The target was a nucleotidyl transferase AbiEii/AbiGii toxin family protein from Actinomycetes.

Target sequence: MARTRTPRQALGEHFAEKLHALTRDYGDWPNTRVKDLVDLVLLIENGLAPDGELVDVCRHVFTVRATHALPEEIPDLPPRWDIDYPTQAQGLTNVPADLSSALGFVRDFWQRTIACDHGGRERH

Starting nanobody, numbered sequentially: QVQLQESGGGLVQAGGSLRLSCAASGSISTVQETGWYRQAPGKQRELLASITSDGKTNYADSVKDRFTISRDNAKNTVYLQINSLKPEDTAVYYCNSWPRFSSGTYRKYWGQGTQVTVSS

Here is the predicted structure of the unmutated complex.
């Protein structure tokens, strides 16, 4: 019998997978994961907490995927996404309509999340 | 680091044309995509067109029939040809360059902008 995940674990794993896909360098192929940005906004709005547990989940997913390091900051996205993102966000009332607002929302969440991992440590 | 300089703006009659230039210098080998945008006073900046380092183009529907983006690799310059200009095209036009994620930078580079003013 397969083990069931808690709803909190499932949200964190979905976030980590979407973050990994969003921040991957696809080389000569265009990054077409525009919907992952929309999904990240929705996961946060569905109550995902910016905490050390989420950092641990993200670290695990990035280690298993082994394509790139966990980012300290979410990078800027390609210019063409200014056209592509509004199409994906159309009709979603709780999702920013423009790319810059959506990216800023996820960036703020990610910065708060990373800060939680370091806030309880006193090692110098 | 990449520096961008826009030029080619100015005052033009409705129906006229301009060719805008985005000249790049510095670490230009890291640039994977260049976009042309415009911003009118009190409005949000909007993407008009983009071109990748290998020449793939993308256009906003609102300008697809009137604007053409192109590149000259020898001059490290991306052009925006803007035709059949209307008064509502009046704006500051900006270019940006998007570096490859593996380049060690997290931000696009922006030019200072060039003014286009279309009179009737």
């Amino acid at each position: 019998m397969a083990r069931t995940r808690t709803p909190r674990q499932a949200l964190g794993e979905h976030f980590a997978e979407k973050l990994h896909a969003l921040t991957r360098d696809y080389g000569d192929w265009p990054n077409t994961r525009v919907k992952d940005l929309v999904d990240l906004v929705l996961l946060i709005e569905n109550g995902l907490a910016p905490d050390g547990e989420l950092v641990d989940v993200c670290r695990h997913v990035f280690t298993v995927r082994a394509t790139h390091a966990l980012p300290e900051e979410i990078p800027d996205l390609p210019p063409r996404w200014d056209i592509d993102y509004p199409t994906q966000a159309q009709g979603l009332t709780n999702v920013p309509a423009d790319l810059s607002s959506a990216l800023g929302f996820v960036r703020d969440f990610w910065q708060r999340t990373i800060a939680c991992d370091h806030g309880g440590r006193e090692r110098h | 680091q990449v520096q961008l300089q826009e030029s080619g703006g100015g005052l033009v009659q409705a129906g006229g044309s301009l060719r805008l230039s985005c000249a790049a210098s510095g670490s230009i080998s890291t640039v994977q995509e260049t976009g042309w945008y415009r911003q009118a006073p009190g409005k949000q900046r909007e993407l008009l067109a983009s071109i990748t380092s290998d020449g793939k183009t993308n256009y906003a529907d609102s300008v697809k029939d009137r604007f053409t983006i192109s590149r000259d690799n020898a001059k490290n310059t991306v052009y925006l040809q803007i035709n059949s200009l209307k008064p509502e095209d009046t704006a500051v036009y900006y270019c940006n360059s998007w570096p490859r994620f593996s380049s060690g930078t997290y931000r696009k580079y922006w030019g200072q902008g060039t003014q286009v003013t279309v009179s009737s």

All structures here were predicted, and every binding outcome was computed from their interfaces rather than measured.

## Round 1: Q32Y, F101Q, K108F

Together, Q32Y, F101Q and K108F scored far below the starting nanobody. In that parent sequence, CDR1 residue Q32 hydrogen-bonded to the backbone of target G27. In CDR3, F101 lay against target T23, R24 and P75, while K108 hydrogen-bonded to target D76 and L77. The variant could not be placed reliably, and no single substitution could be blamed.

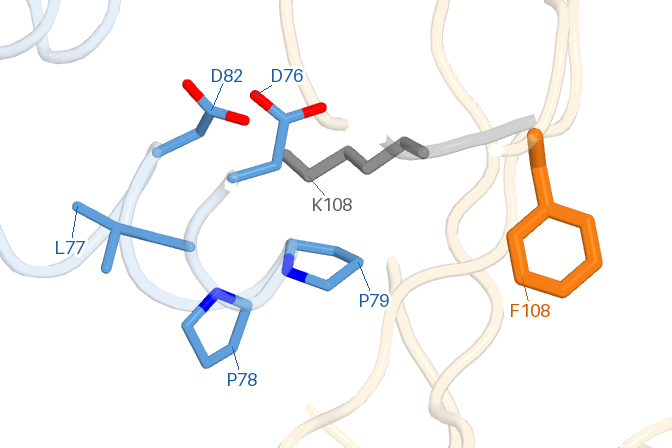
K108F overlaid on the parent pose near target D76, L77 and D82, with the old side chain gray, the new one orange and target residues blue. Throughout, dashed lines are the polar contacts of just the one model drawn; the discussion ignores those that don't recur across predictions.

## Round 2: T52I, Y106F, R107H

Predicted binding was greatly reduced by T52I, Y106F and R107H. T52, in CDR2, had no consistent partner. In CDR3, Y106 had rested against target E73 and P75, and binder R107 had formed a salt bridge with E73, despite lying near the target's own R107. Mostly neutral histidine would be a poor replacement in that bridge, but the variant's placement was too uncertain to tell.

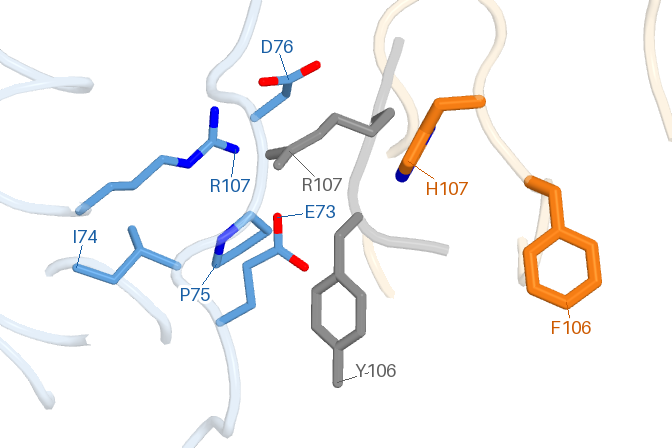
Y106F and R107H overlaid on the parent pose near target E73, P75 and D76.

## Round 3: E33A

E33A ranked far lower than the parent sequence. This CDR1 glutamate had fitted against target P79 and R80, at the start of a helix, and hydrogen-bonded to the R80 backbone. Alanine left no dependable binding geometry, suggesting that the longer, polar side chain helped anchor the nanobody.

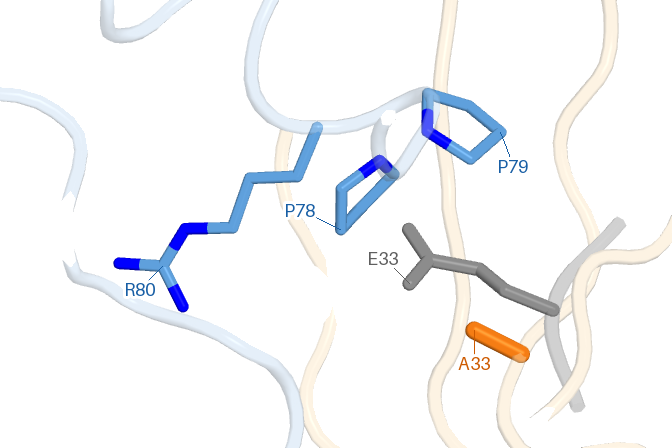
E33A beside target P78, P79 and R80.

## Round 4: T52Y, W98F, R100F

The variant with T52Y, W98F and R100F underperformed badly in silico. In CDR3, R100 had only grazed the target, but W98 had covered the target loop from D76 to P79 and hydrogen-bonded to the D76 backbone. Phenylalanine is smaller and lacks tryptophan's ring NH, which may have contributed to the unresolved placement.

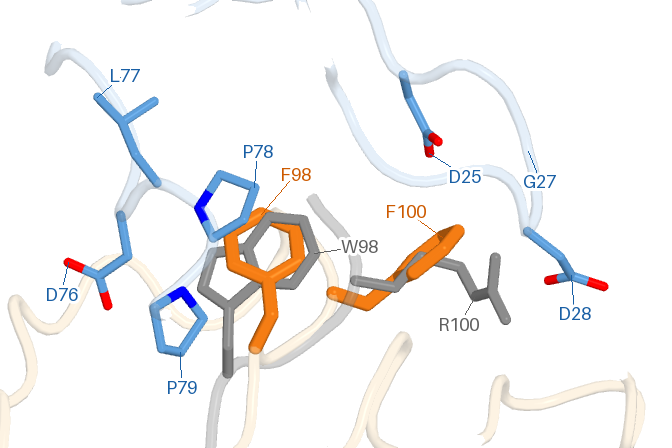
W98F and R100F near target D25, G27 and D76 to P79.

## Round 5: G35K, N58M, Y106M

G35K, N58M and Y106M were jointly predicted to be very damaging. G35, in CDR1, had sat at the edge of target P79, N58 in CDR2 against target R80, and Y106 against target E73 and P75. No credible complex emerged to show what the replacements did.

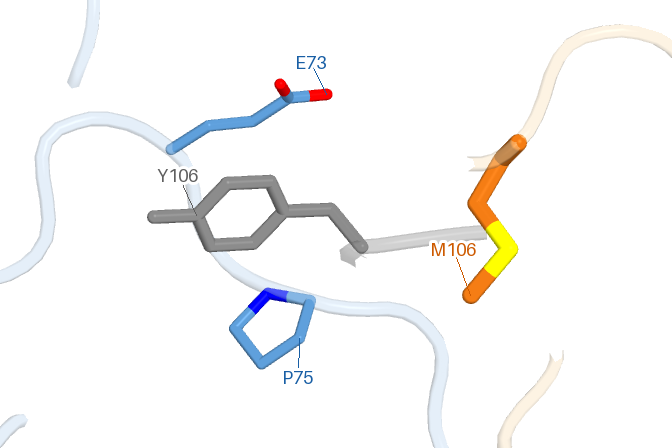
Y106M overlaid on the parent pose near target E73 and P75.

## Round 6: Y106S

Y106S scored above the starting design and became the parent sequence. Serine gave up the ring's contacts with target E73 and P75 but kept the main-chain hydrogen bond to target D76, which requires no particular side chain. Binder K108 also gained contact with target P79. A small adjustment of CDR3 may have helped, although the contacts did not fully explain the gain.

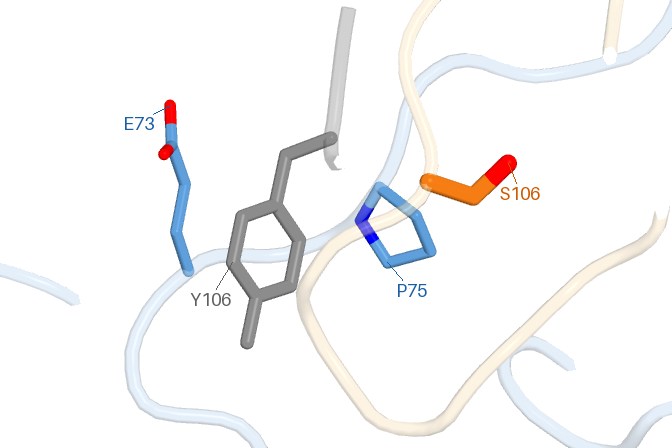
Y106S beside target E73 and P75.

## Round 7: N58G, F101V, S103A

Combining N58G, F101V and S103A ranked far below the new parent. Glycine removed the side chain that had met target R80, and valine replaced a ring that had spanned target T23 to D25 and P75. S103, in CDR3, had merely brushed target A69. Lost surface contact was a plausible cause, though the model settled on no clear arrangement.

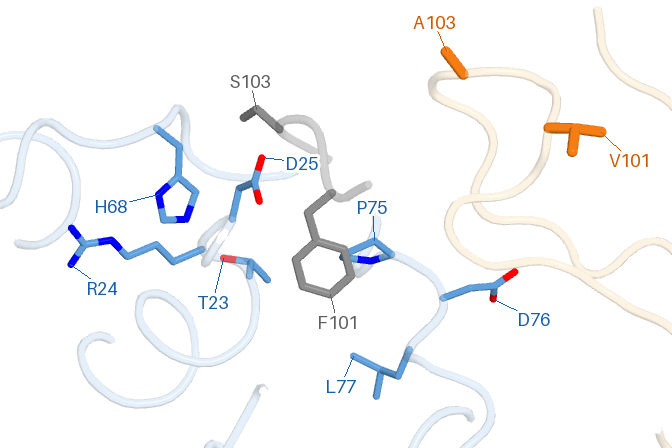
F101V and S103A overlaid on the parent pose near target T23 to D25, H68 and P75.

## Round 8: K56R

With K56R, predicted binding fell sharply. The CDR2 lysine had no regular contact, whereas arginine just reached target D28 and P30, and binder R100 gained a salt bridge to D28. These contacts did not explain the loss, and showed that an added salt bridge need not improve a design.

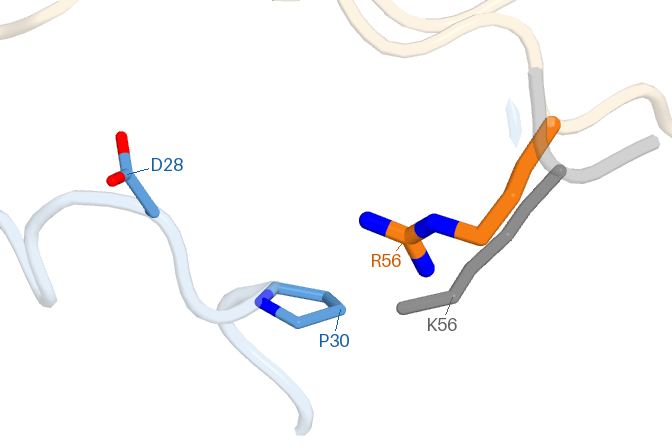
K56R near target D28 and P30.

## Round 9: G35I, S50Q, S103A

G35I, S50Q and S103A scored far below the parent sequence. G35 and the CDR2 residue S50 had both bordered target P79, with S50 also skimming target R80. Larger residues might have crowded this spot, but no trustworthy model of the complex was obtained.

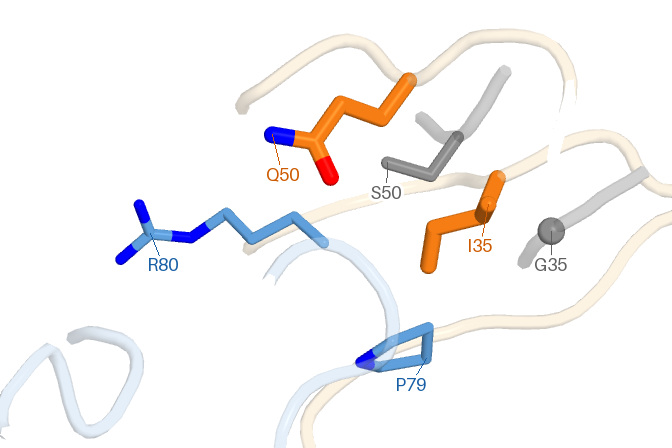
S50Q and G35I near target P79 and R80.

## Round 10: K108R

On its own, K108R underperformed the parent in silico. Arginine kept the hydrogen bonds to target D76 and L77, added one to the target P78 backbone and formed a salt bridge with target D82, but lost contact with P79. The added polar contacts evidently did not pay off in this background, for reasons that remained unclear.

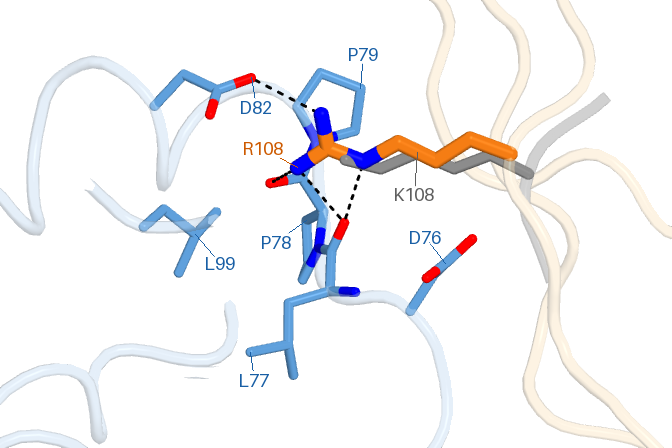
K108R among target D76 to P79, D82 and L99.

## Round 11: T52I, S103T, G104R

The set T52I, S103T and G104R ranked lower. The nanobody bound differently in the model: position 52 moved from the edge of target R80 to that of target R59, and T103 met target E72. In CDR3, R104 found no lasting partner where glycine had brushed target P71 and E73. The shifted pose made individual effects inseparable.

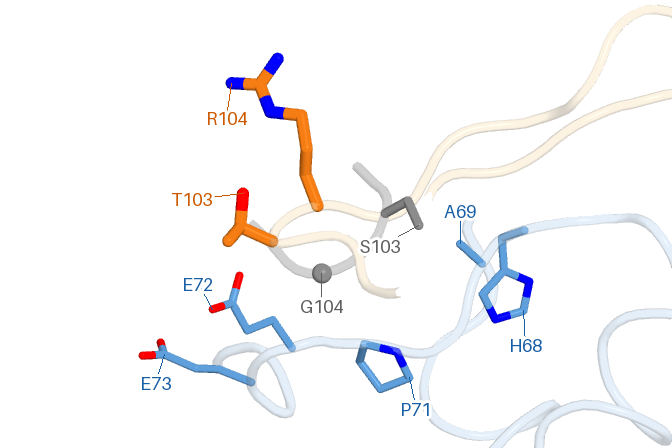
G104R and S103T near target A69 and P71 to E73.

## Round 12: G35K

G35K alone was predicted to be severely damaging. Glycine had made only marginal contact with target P79, yet lysine left the complex without a reliable placement. A long, charged side chain probably did not fit beside the proline.

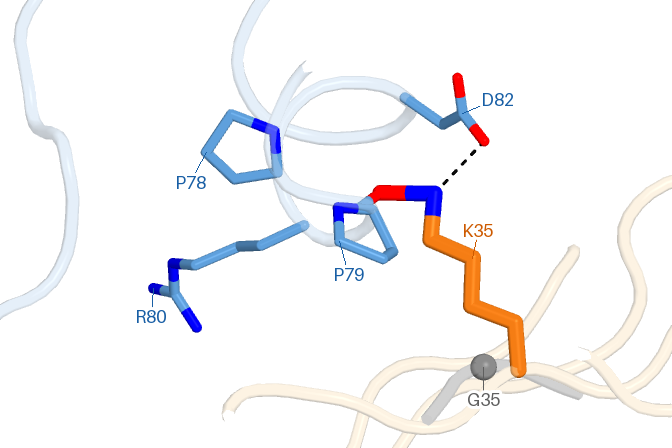
G35K near target P79, R80 and D82.

## Round 13: G35S

G35S scored far below the parent sequence. Even small, neutral serine next to target P79 yielded no convincing complex. Position 35 therefore seemed to need glycine, either to leave room for the proline or to preserve the local backbone shape.

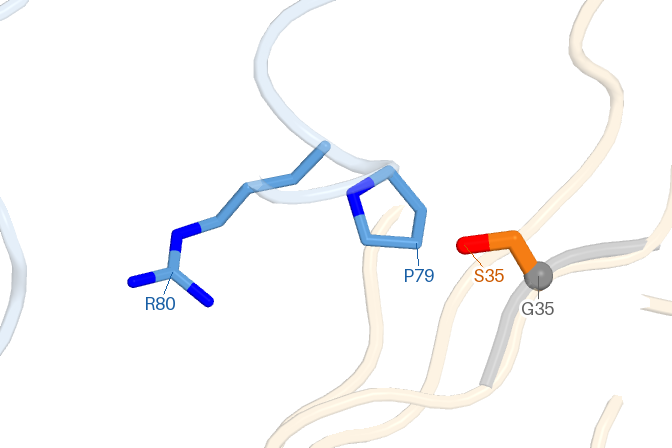
G35S overlaid on the parent pose near target P79 and R80.

## Round 14: N96R, R100N, G104S

Three CDR3 substitutions, N96R, R100N and G104S, greatly reduced predicted binding. In the current parent, R100 lay against target D25 and G27 and formed a salt bridge with D25, which neutral asparagine could not reproduce. N96 had lightly touched target P79, so arginine might have crowded it. The indeterminate pose left both explanations open.

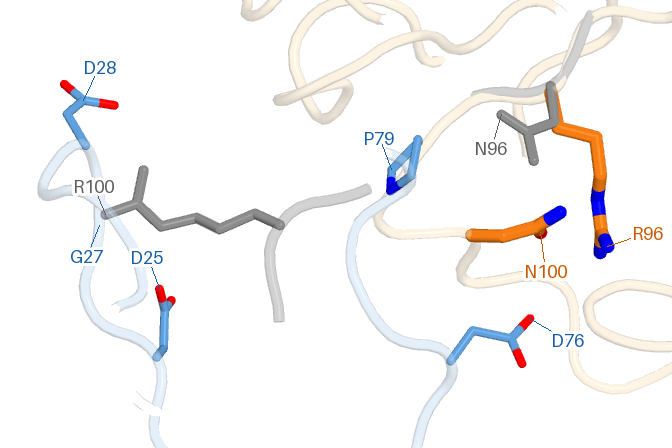
R100N and N96R overlaid on the parent pose near target D25, G27 and P79.

## Round 15: R100K, F101Y, G104R

R100K, F101Y and G104R together ranked far lower. Lysine retained the positive charge that had paired with target D25, and tyrosine retained the ring that had met target T23 to D25 and P75, while G104R added bulk and charge. Despite two conservative choices, the variant had no well-defined position on the target.

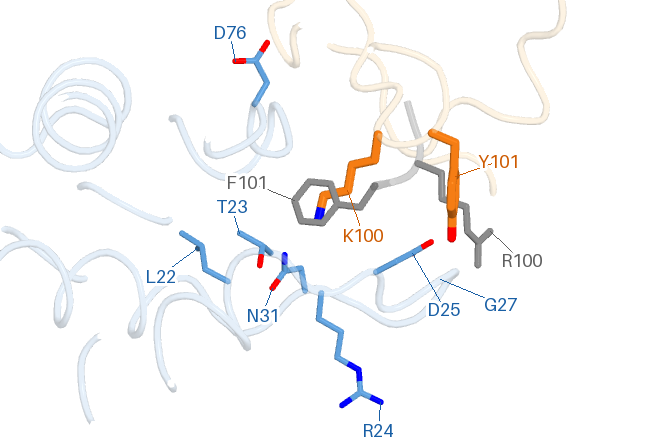
F101Y and R100K overlaid on the parent pose near target T23 to D25 and G27.

## Round 16: E33D, G35D, R100N

The combination of E33D, G35D and R100N heavily underperformed in silico. It shortened E33, which in this parent also formed a salt bridge with target R80, replaced the sensitive glycine and removed the charge facing target D25. Any of these could have accounted for the lack of a dependable pose.

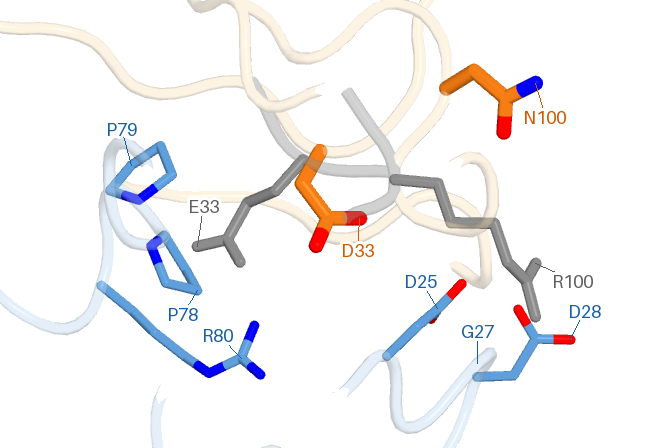
E33D and R100N overlaid on the parent pose near target D25, P79 and R80.

## Round 17: S50D

S50D was predicted to be strongly damaging. Serine had sat at the margin of target P79 and R80. Aspartate might have paired with the arginine, but no reliable complex formed in the model, perhaps because a larger, charged group was hard to accommodate beside the proline.

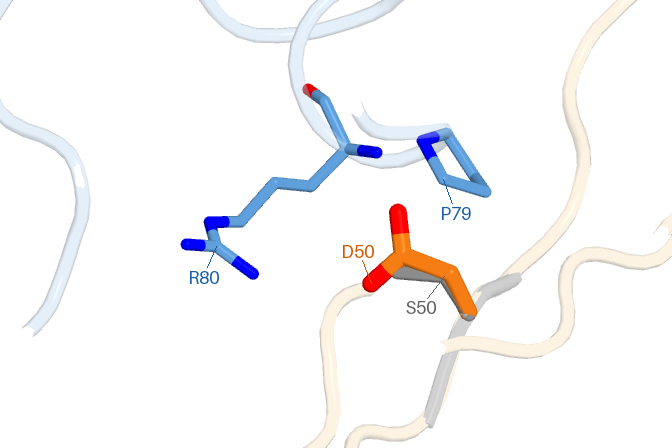
S50D overlaid on the parent pose near target P79 and R80.

## Round 18: Q32L, S106Y, K108R

Predicted binding improved with Q32L, S106Y and K108R, and all were kept. L32, like the glutamine in the parent, only grazed target G27. The restored Y106 kept its main-chain bond to target D76, lay against target D25 and P75, and hydrogen-bonded to D25. R108 again reached target D82 and the P78 backbone. Framework Y37 gained packing with D82, while framework L47 lost target P79 and F101 lost target T23 and D25.

K108R alone had ranked lower, and replacing Y106 had earlier helped, so these effects appeared to depend on context. No single substitution could take the credit.

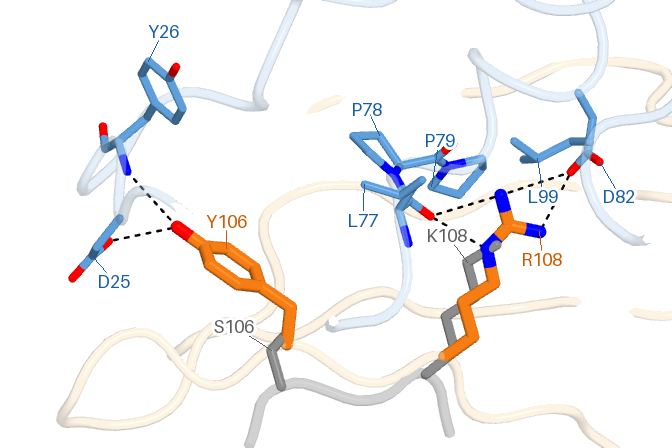
K108R and S106Y near target D25, L77 to P79 and D82.

## What the predictions favored

The best design overall came from round 18: QVQLQESGGGLVQAGGSLRLSCAASGSISTVLETGWYRQAPGKQRELLASITSDGKTNYADSVKDRFTISRDNAKNTVYLQINSLKPEDTAVYYCNSWPRFSSGTYRRYWGQGTQVTVSS

It differed from the start only by Q32L and K108R and ranked far higher, although its predicted interface was only moderately confident.

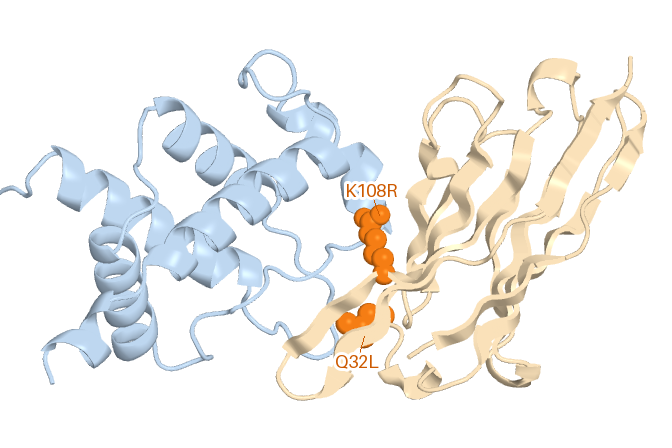
The whole final complex, with the target pale blue, the binder pale orange and side chains that differ from the start as orange spheres.

The predictions favored a binder that followed the target from D76 to I83. Tryptophan at binder position 98 covered the proline-rich loop, and the main chain at 106 and 108 hydrogen-bonded to target D76. Glutamate at 33 and asparagine at 58 met target R80, while framework Y37 bonded to target D82 and L47 supplied a hydrophobic surface against R80, D82 and I83. Binder arginines at 100, 107 and 108 paired with target D25, E73 and D82, respectively. Arginine at 108 was favored only alongside L32 and Y106, and many other positions were changed only in combination or not at all.

The predictions argued against trimming binder E33 to alanine, adding a side chain at G35, placing aspartate at 50 or exchanging K56 for arginine. Above all, they favored keeping the binder residues that bordered target P79 at positions 35 and 50 small and uncharged.